The target is arsenate reductase from Flavobacteriales.

Target sequence: MILIYHDPNSIESIECLNILKKNKKKHKIVKYLENPPTENKLKKIVNKLDIRPYNLIKTEDSLWKEHYQEFVKNEGDFEDIEYIKVLTEFPQLIRTPIVVEGKKAVLCDPPEKVFSFINE

Starting minibinder sequence: MTAAEIVRKYAAPQPTQFEGILAVWRALEELASQISPEEIARLREEAIPVLKEYLKEVRRERKARKRQ

This is the structural model for those sequences.
């Protein structure tokens, strides 16, 4: 089962979802803005993505710029768990779209990365 | 209330560095209903260097505690 962590206000997320639909790929939409992921869920997601939690943060978002940007010069300045907690507190900061199928996860920005789930 | 007083009161009790930062910003948001926008903007600006120094102290204390 393909899960898509979808932001309905993001052009990239909308395009990614449309690629799944156009290719008739069965999927479920995760409304993470309404139901924020837990710390454990986010730890699993970053492990599957094979990235550090810092790289899942929308650092261009005004909330990040106003609250955290001045205190973070490098991703190693804080422990990974602190970045995870920020994402649970402010799910709007989670980079999306994230597409997950079993043990595979891809951050589909640009949206064309979703084709790795379509076998093209 | 000074930026230093706000940081000491709201950040110091928190278990992590980012929770400390957030607690300060939440305290300033609550104060924003009581003082002018210009005063709250000044406090937010002044809080940044105070928080930076506070975080350096927290990191030094964590390293000291890990050493027996």
């Amino acid at each position: 089962m393909i899960l898509i962590y979808h932001d309905p206000n993001s052009i990239e997320s909308i395009e990614c979802l449309n690629i799944l639909k156009k290719n008739k790929k069965k999927h479920k939409i995760v409304k993470y803005l309404e139901n924020p992921p837990t710390e454990n869920k986010l730890k699993k997601i970053v492990n599957k993505l094979d990235i550090r939690p810092y790289n899942l943060i929308k650092t261009e978002d005004s909330l990040w710029k106003e609250h955290y940007q001045e205190f973070v010069k490098n991703e190693g300045d804080f422990e990974d768990i602190e970045y995870i907690k920020v994402l649970t507190e402010f799910p709007q900061l989670i980079r999306t779209p994230i597409v997950v199928e079993g043990k595979k996860a891809v951050l589909c920005d640009p949206p064309e990365k979703v084709f790795s789930f379509i076998n093209e | 209330m000074t930026a230093a007083e706000i940081v000491r009161k709201y950040a110091a009790p928190q278990p992590t560095q980012f929770e400390g930062i957030l607690a300060v910003w939440r305290a300033l948001e609550e104060l924003a209903s009581q003082i002018s926008p210009e005063e709250i903007a000044r406090l937010r600006e002044e809080a940044i260097p105070v928080l930076k120094e506070y975080l350096k102290e927290v990191r030094r204390e964590r390293k000291a505690r890990k050493r027996q």

Every structure and binding outcome described here is a computational prediction, not a measurement.

The first variant carries the swaps I21H and L51V, and its predicted engagement of the target wanes relative to the starting design, which serves as the baseline. In the binder, Ile21 on helix 2 rests against target Tyr68 and Phe71, while Leu51 on helix 3 also meets Phe71. The variant cannot be placed reliably on the target. A polar histidine and a shorter valine probably cover these aromatic rings less well.

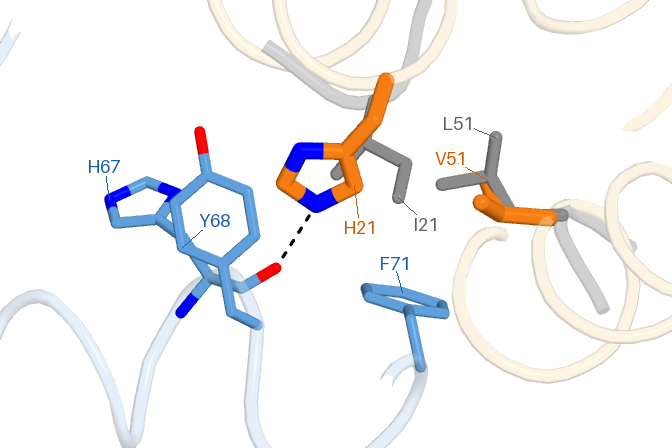
I21H and L51V near target His67, Tyr68 and Phe71, with old side chains in gray, new ones in orange and target residues in blue. These views use one predicted model apiece and draw its polar contacts as dashes; a bond that most other predictions lack is treated as absent in the text.

Summed up in a word, the predicted effect of L51M with R62Q is neutral. Methionine, flexible and nonpolar, takes over leucine's contact with target Phe71. Farther along helix 3, Gln62 gives up arginine's salt bridge to target Glu79, while binder Arg59 gains a contact with target Phe78. The loss may be minor, or the gain may offset it. Neither swap is kept.

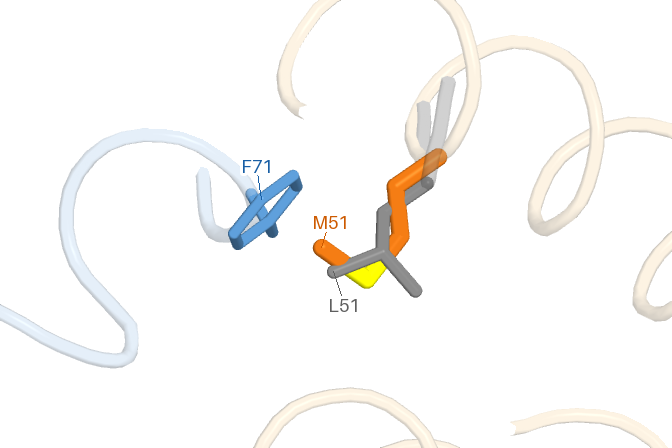
L51M beside target Phe71.

It seems that W25L and R44L, when placed in the baseline, are strongly unfavorable to predicted binding. Binder Trp25 lies against target His67 and Phe71 and hydrogen-bonds to the His67 backbone, whereas binder Arg44 only grazes Glu66 and His67. No dependable complex emerges. Tryptophan is the likelier loss, since leucine has neither its broad ring nor its side-chain hydrogen-bond donor, but the swaps are not tested separately.

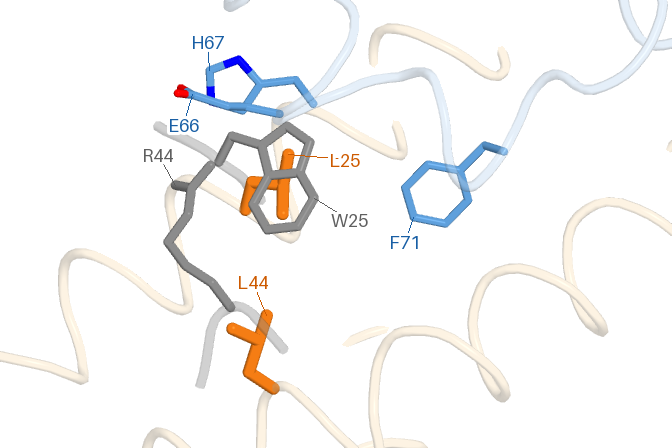
W25L and R44L with target Glu66, His67 and Phe71.

With L51W and R62Y, modelled engagement falls sharply. These helix 3 swaps replace the leucine touching target Phe71 and the arginine paired with target Glu79, and the binder's position becomes uncertain. Because losing that salt bridge is tolerated in the L51M and R62Q variant, the bulk of the new rings is a more plausible cause than the missing charge.

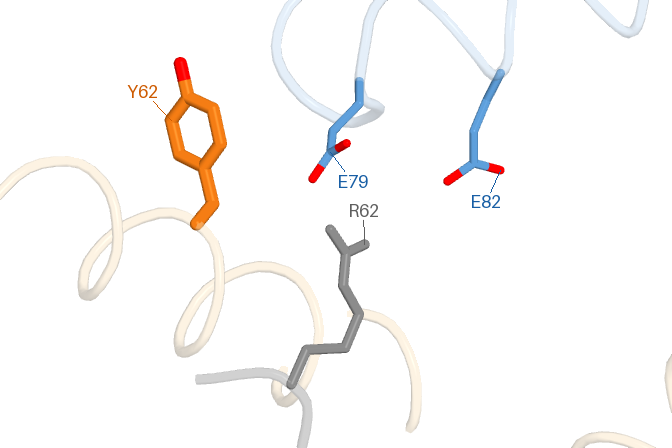
R62Y near target Glu79 and Glu82, with the variant laid onto the earlier design's pose.

For E29K with Y54H, the prediction in a word is neutral. Binder positions 29, on helix 2, and 54, on helix 3, make no lasting contact with the target before or after the swaps. That may be why even a charge reversal passes with little effect. The baseline stands.

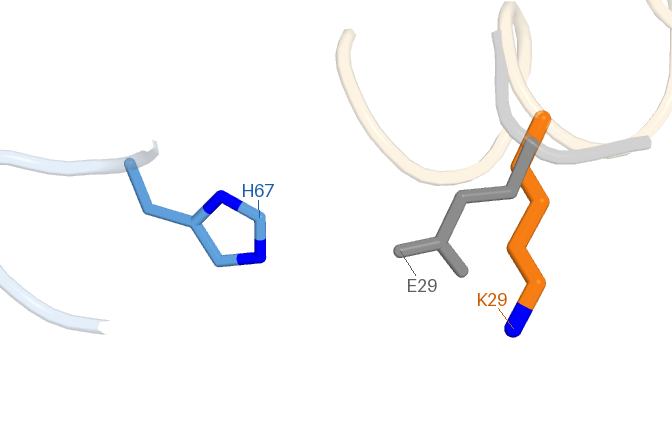
E29K shown with target His67.

Introducing I21E and W25N appears highly unfavorable to computed binding. The original helix 2 side chains together cover target His67, Tyr68 and Phe71, and their replacements yield no trustworthy arrangement. Glutamate is costly to bury against aromatic rings, and asparagine offers far less surface than tryptophan, so either could undermine this patch.

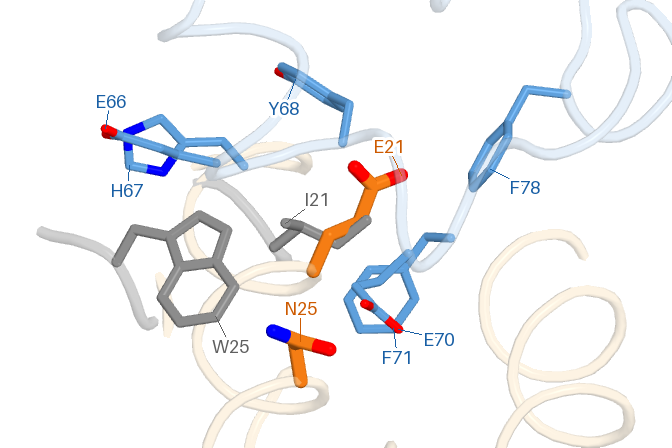
I21E and W25N among target residues including His67, Tyr68, Phe71 and Phe78.

Engagement by the I48E and R62H variant is predicted to weaken. In the baseline, binder Ile48 sits against target Glu70 and Phe71, and binder Arg62 pairs with Glu79. The new contacts cannot be assigned with confidence. A carboxylate at 48 would plausibly repel Glu70 and suit Phe71 poorly, while a mostly uncharged histidine is a weak substitute in a salt bridge.

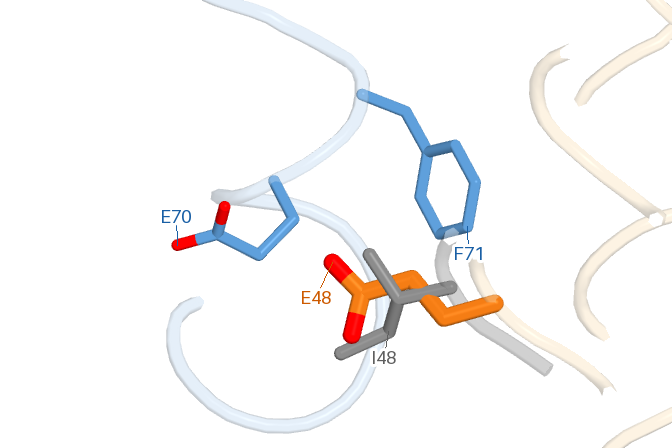
I48E beside target Glu70 and Phe71.

A one-word forecast for L22F with L51Y is worse. Binder Leu22, on helix 2, contacts target Glu89 and Phe90, and binder Leu51 contacts Phe71. With both enlarged to aromatic residues, the model finds no convincing fit. The new rings still offer plenty of nonpolar surface, which suggests that size or shape matters at one or both sites.

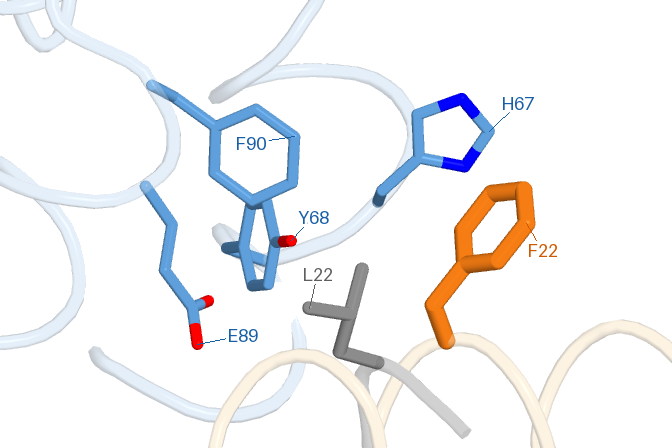
L22F with target His67, Tyr68, Glu89 and Phe90.

Placed in the baseline, Q17R and I21Y seem to hinder predicted binding. Binder Gln17, at the start of helix 2, touches target Phe78 and hydrogen-bonds to Glu82 through both backbone and side chain. Binder Ile21 lies against Tyr68 and Phe71. The variant's geometry is unresolved, so crowding by tyrosine remains a conjecture, and arginine may contribute too.

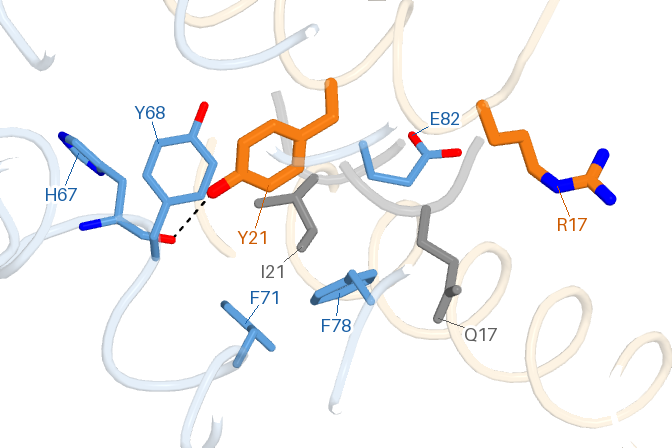
I21Y and Q17R with target His67, Tyr68, Phe71, Phe78 and Glu82.

The L22A and R26K variant shows diminished engagement in the prediction. Binder Leu22 ordinarily leans on target Glu89 and Phe90, while Arg26, a helical turn away, forms a salt bridge with the same glutamate. No reliable binding mode is found after the swaps. Alanine probably leaves a gap, and lysine, though still positive, may not reproduce arginine's reach and hydrogen-bonding geometry.

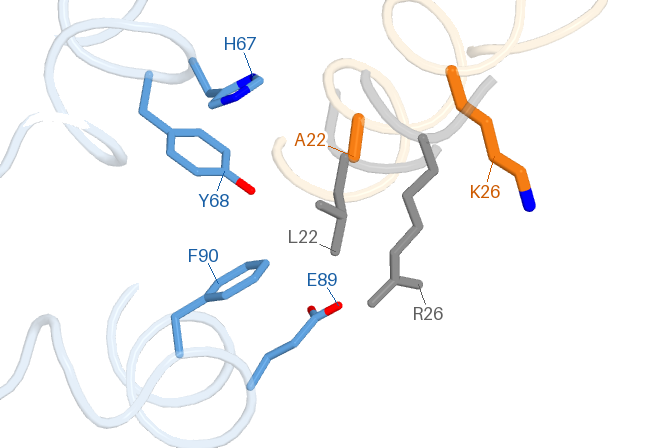
L22A and R26K near target His67, Tyr68, Glu89 and Phe90.

In a word, Q17M with V50D is predicted to be better. Binder Met17 keeps the contact with target Phe78 and the backbone hydrogen bond to Glu82, losing glutamine's side-chain bond. Position 50, on helix 3, has no steady target partner as valine or aspartate. Methionine may suit the phenyl ring, or aspartate may act indirectly, but the contacts do not settle the matter. Both swaps enter the baseline.

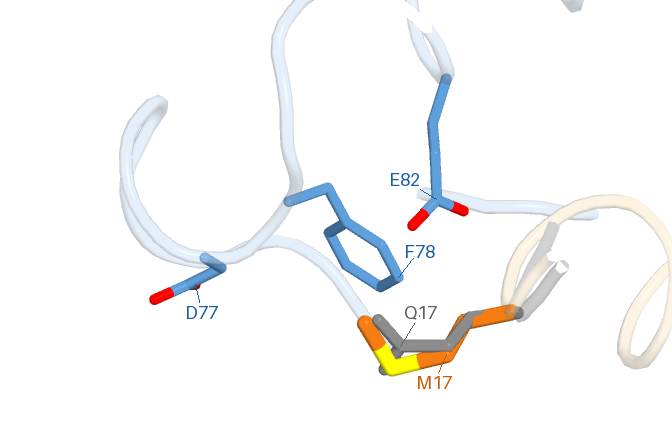
Q17M beside target Asp77, Phe78 and Glu82.

It seems that M17Q and E39D, made in this new baseline, are unfavorable to modelled binding. Restored binder Gln17 regains its side-chain hydrogen bond to target Glu82 and touches both that residue and Phe78. Position 39, on helix 3, stays out of contact. The contacts offer no clear explanation, and they show that an added hydrogen bond need not improve a design. Met17 stays.

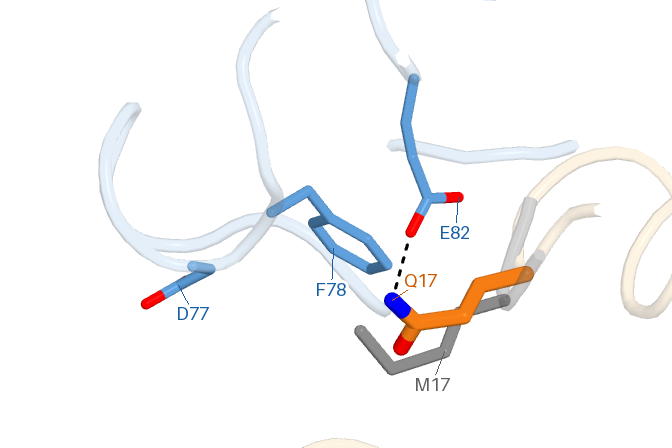
M17Q beside target Asp77, Phe78 and Glu82.

With M17Q and F18S, predicted engagement intensifies. Binder Phe18, on helix 2, nestles among target Tyr68, Val72, Phe78, Glu82, Tyr83 and Val86, whereas serine keeps only the Phe78 contact and the backbone hydrogen bond to Glu82. Polar contacts grow, however. Binder Gln17 adds bonds to the Asp77 backbone and to Glu82, binder Arg59 bonds to the Phe71 backbone, and binder Arg62 recovers its salt bridge with Glu79.

The smaller residue may let the helices settle differently against the target. Since M17Q brings no gain when paired with E39D, serine is the likelier driver, although it is never tried alone. This variant becomes the baseline, retaining Asp50.

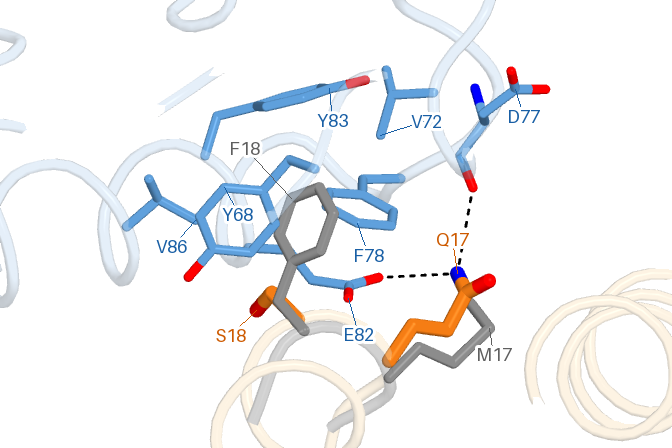
F18S and M17Q among target Tyr68, Val72, Asp77, Phe78, Glu82, Tyr83 and Val86.

The computed verdict on E19D with I48K, in a word, is worse. On helix 2, Asp19 forms a salt bridge with target Lys85, which glutamate only brushed. Binder Lys48 still touches target Glu70 but loses isoleucine's contact with Phe71, and binder Gln17 loses its side-chain bond to Glu82. These losses apparently outweigh the new ion pair. Together with the I48E variant, this suggests that position 48 prefers a nonpolar residue to either charge.

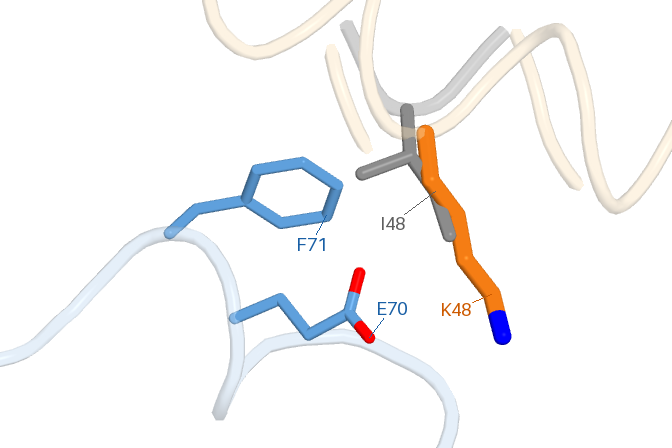
I48K beside target Glu70 and Phe71.

In the baseline, A3S and S18A appear severely unfavorable to predicted binding. Binder Ala3, on helix 1, has no steady target contact, while Ser18 meets target Phe78 and Glu82. The variant cannot be positioned with confidence. If position 18 is responsible, smallness alone is not enough. Serine's hydroxyl might support the local structure, but its bond to Glu82 uses the backbone, so the contacts leave this result unexplained.

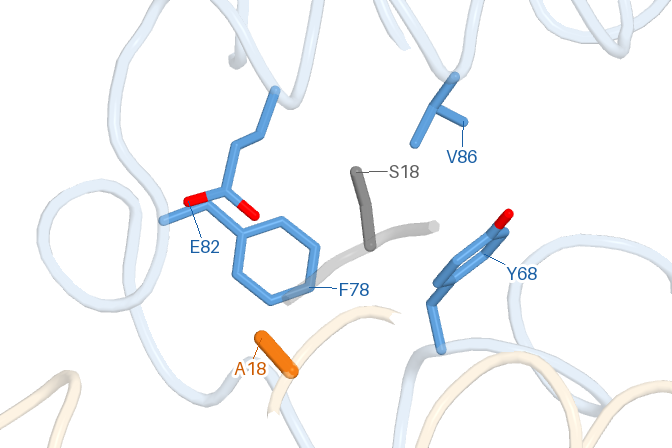
S18A near target Tyr68, Phe78, Glu82 and Val86, with the variant laid onto the earlier design's pose.

Engagement by the S18L and W25S variant is expected to wane. Binder Leu18 reclaims much of phenylalanine's former site, including target Tyr68, Tyr83 and Val86. Binder Ser25 touches and hydrogen-bonds to target His67 but no longer reaches Phe71.

Elsewhere in the binder, Gln17 loses its bond to Asp77 and its side-chain bond to Glu82, Leu22 trades Glu89 for His67, and Glu29 approaches the like-charged target Glu66. Binder Lys52 gains a bond to the Glu70 backbone. The added packing at 18 apparently fails to compensate for the missing tryptophan, and may itself disturb the fit.

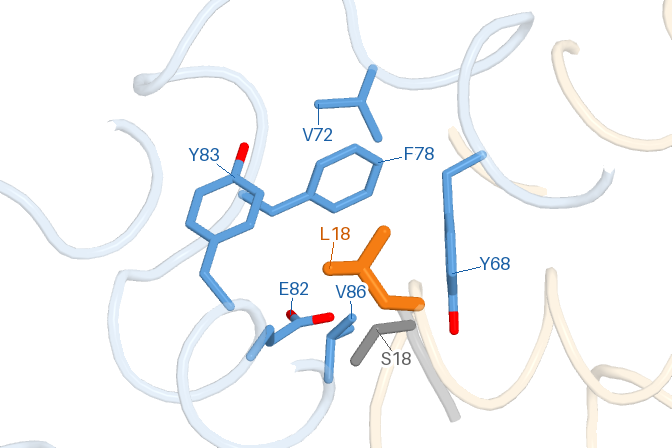
S18L among target Tyr68, Val72, Phe78, Glu82, Tyr83 and Val86.

Put briefly, R26L with K52E is predicted to be far worse. Binder Arg26 forms a salt bridge with target Glu89, and binder Lys52 forms one with Glu70 while also lying against Phe71. The variant has no credible placement. Removing one positive charge and reversing the other probably exchanges attraction for repulsion on this acidic surface, though each swap's share is unknown.

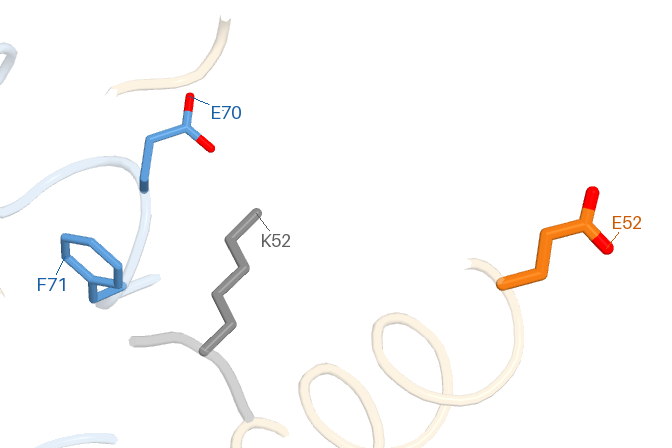
K52E near target Glu70 and Phe71, with the variant laid onto the earlier design's pose.

The best design overall is the one produced by M17Q and F18S. With position 17 back to glutamine, it differs from the start only by F18S and V50D. Its interface is modelled with confidence, and its predicted binding is far better than that of the starting design.

Final sequence: MTAAEIVRKYAAPQPTQSEGILAVWRALEELASQISPEEIARLREEAIPDLKEYLKEVRRERKARKRQ

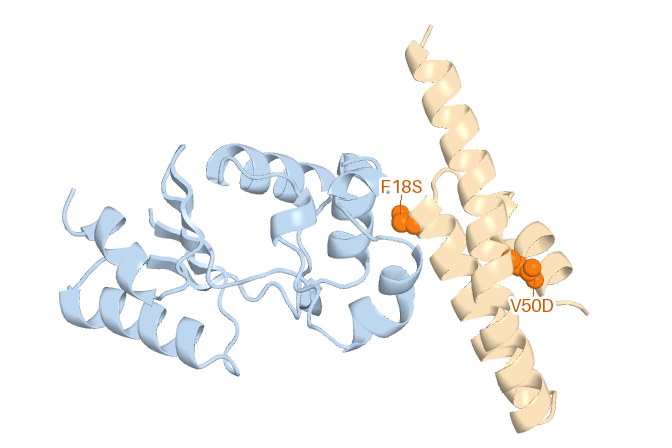
The final complex, with the target in pale blue, the binder in pale orange and the side chains changed by F18S and V50D as orange spheres.

The predictions favor a binder that surrounds target Phe71 and its neighbors with well-fitted nonpolar side chains. Binder Ile21, Trp25, Ile48, Leu51 and Leu55 supply that surface, with Leu22 covering target Glu89 and Phe90. Position 25 appears to need a broad ring that can donate a hydrogen bond, while the others suit medium-sized aliphatic residues, with methionine tolerated at 51. At the start of helix 2, Gln17 with Ser18 is the preferred pairing against target Asp77, Phe78 and Glu82.

Around this core, the models favor positive residues facing the target's acids: binder Arg26 at Glu89, Lys52 at Glu70, Arg59 by Asp77, and Arg62 and Lys66 at Glu79, although Arg62 appears replaceable in the starting design. Because the swaps come in pairs, these individual preferences remain inferences. Taken together, the predictions argue against charged or polar residues in the nonpolar patch, bulky rings at 21, 22 or 51, shrinking Trp25, alanine at 18, and acidic side chains opposite target Glu70.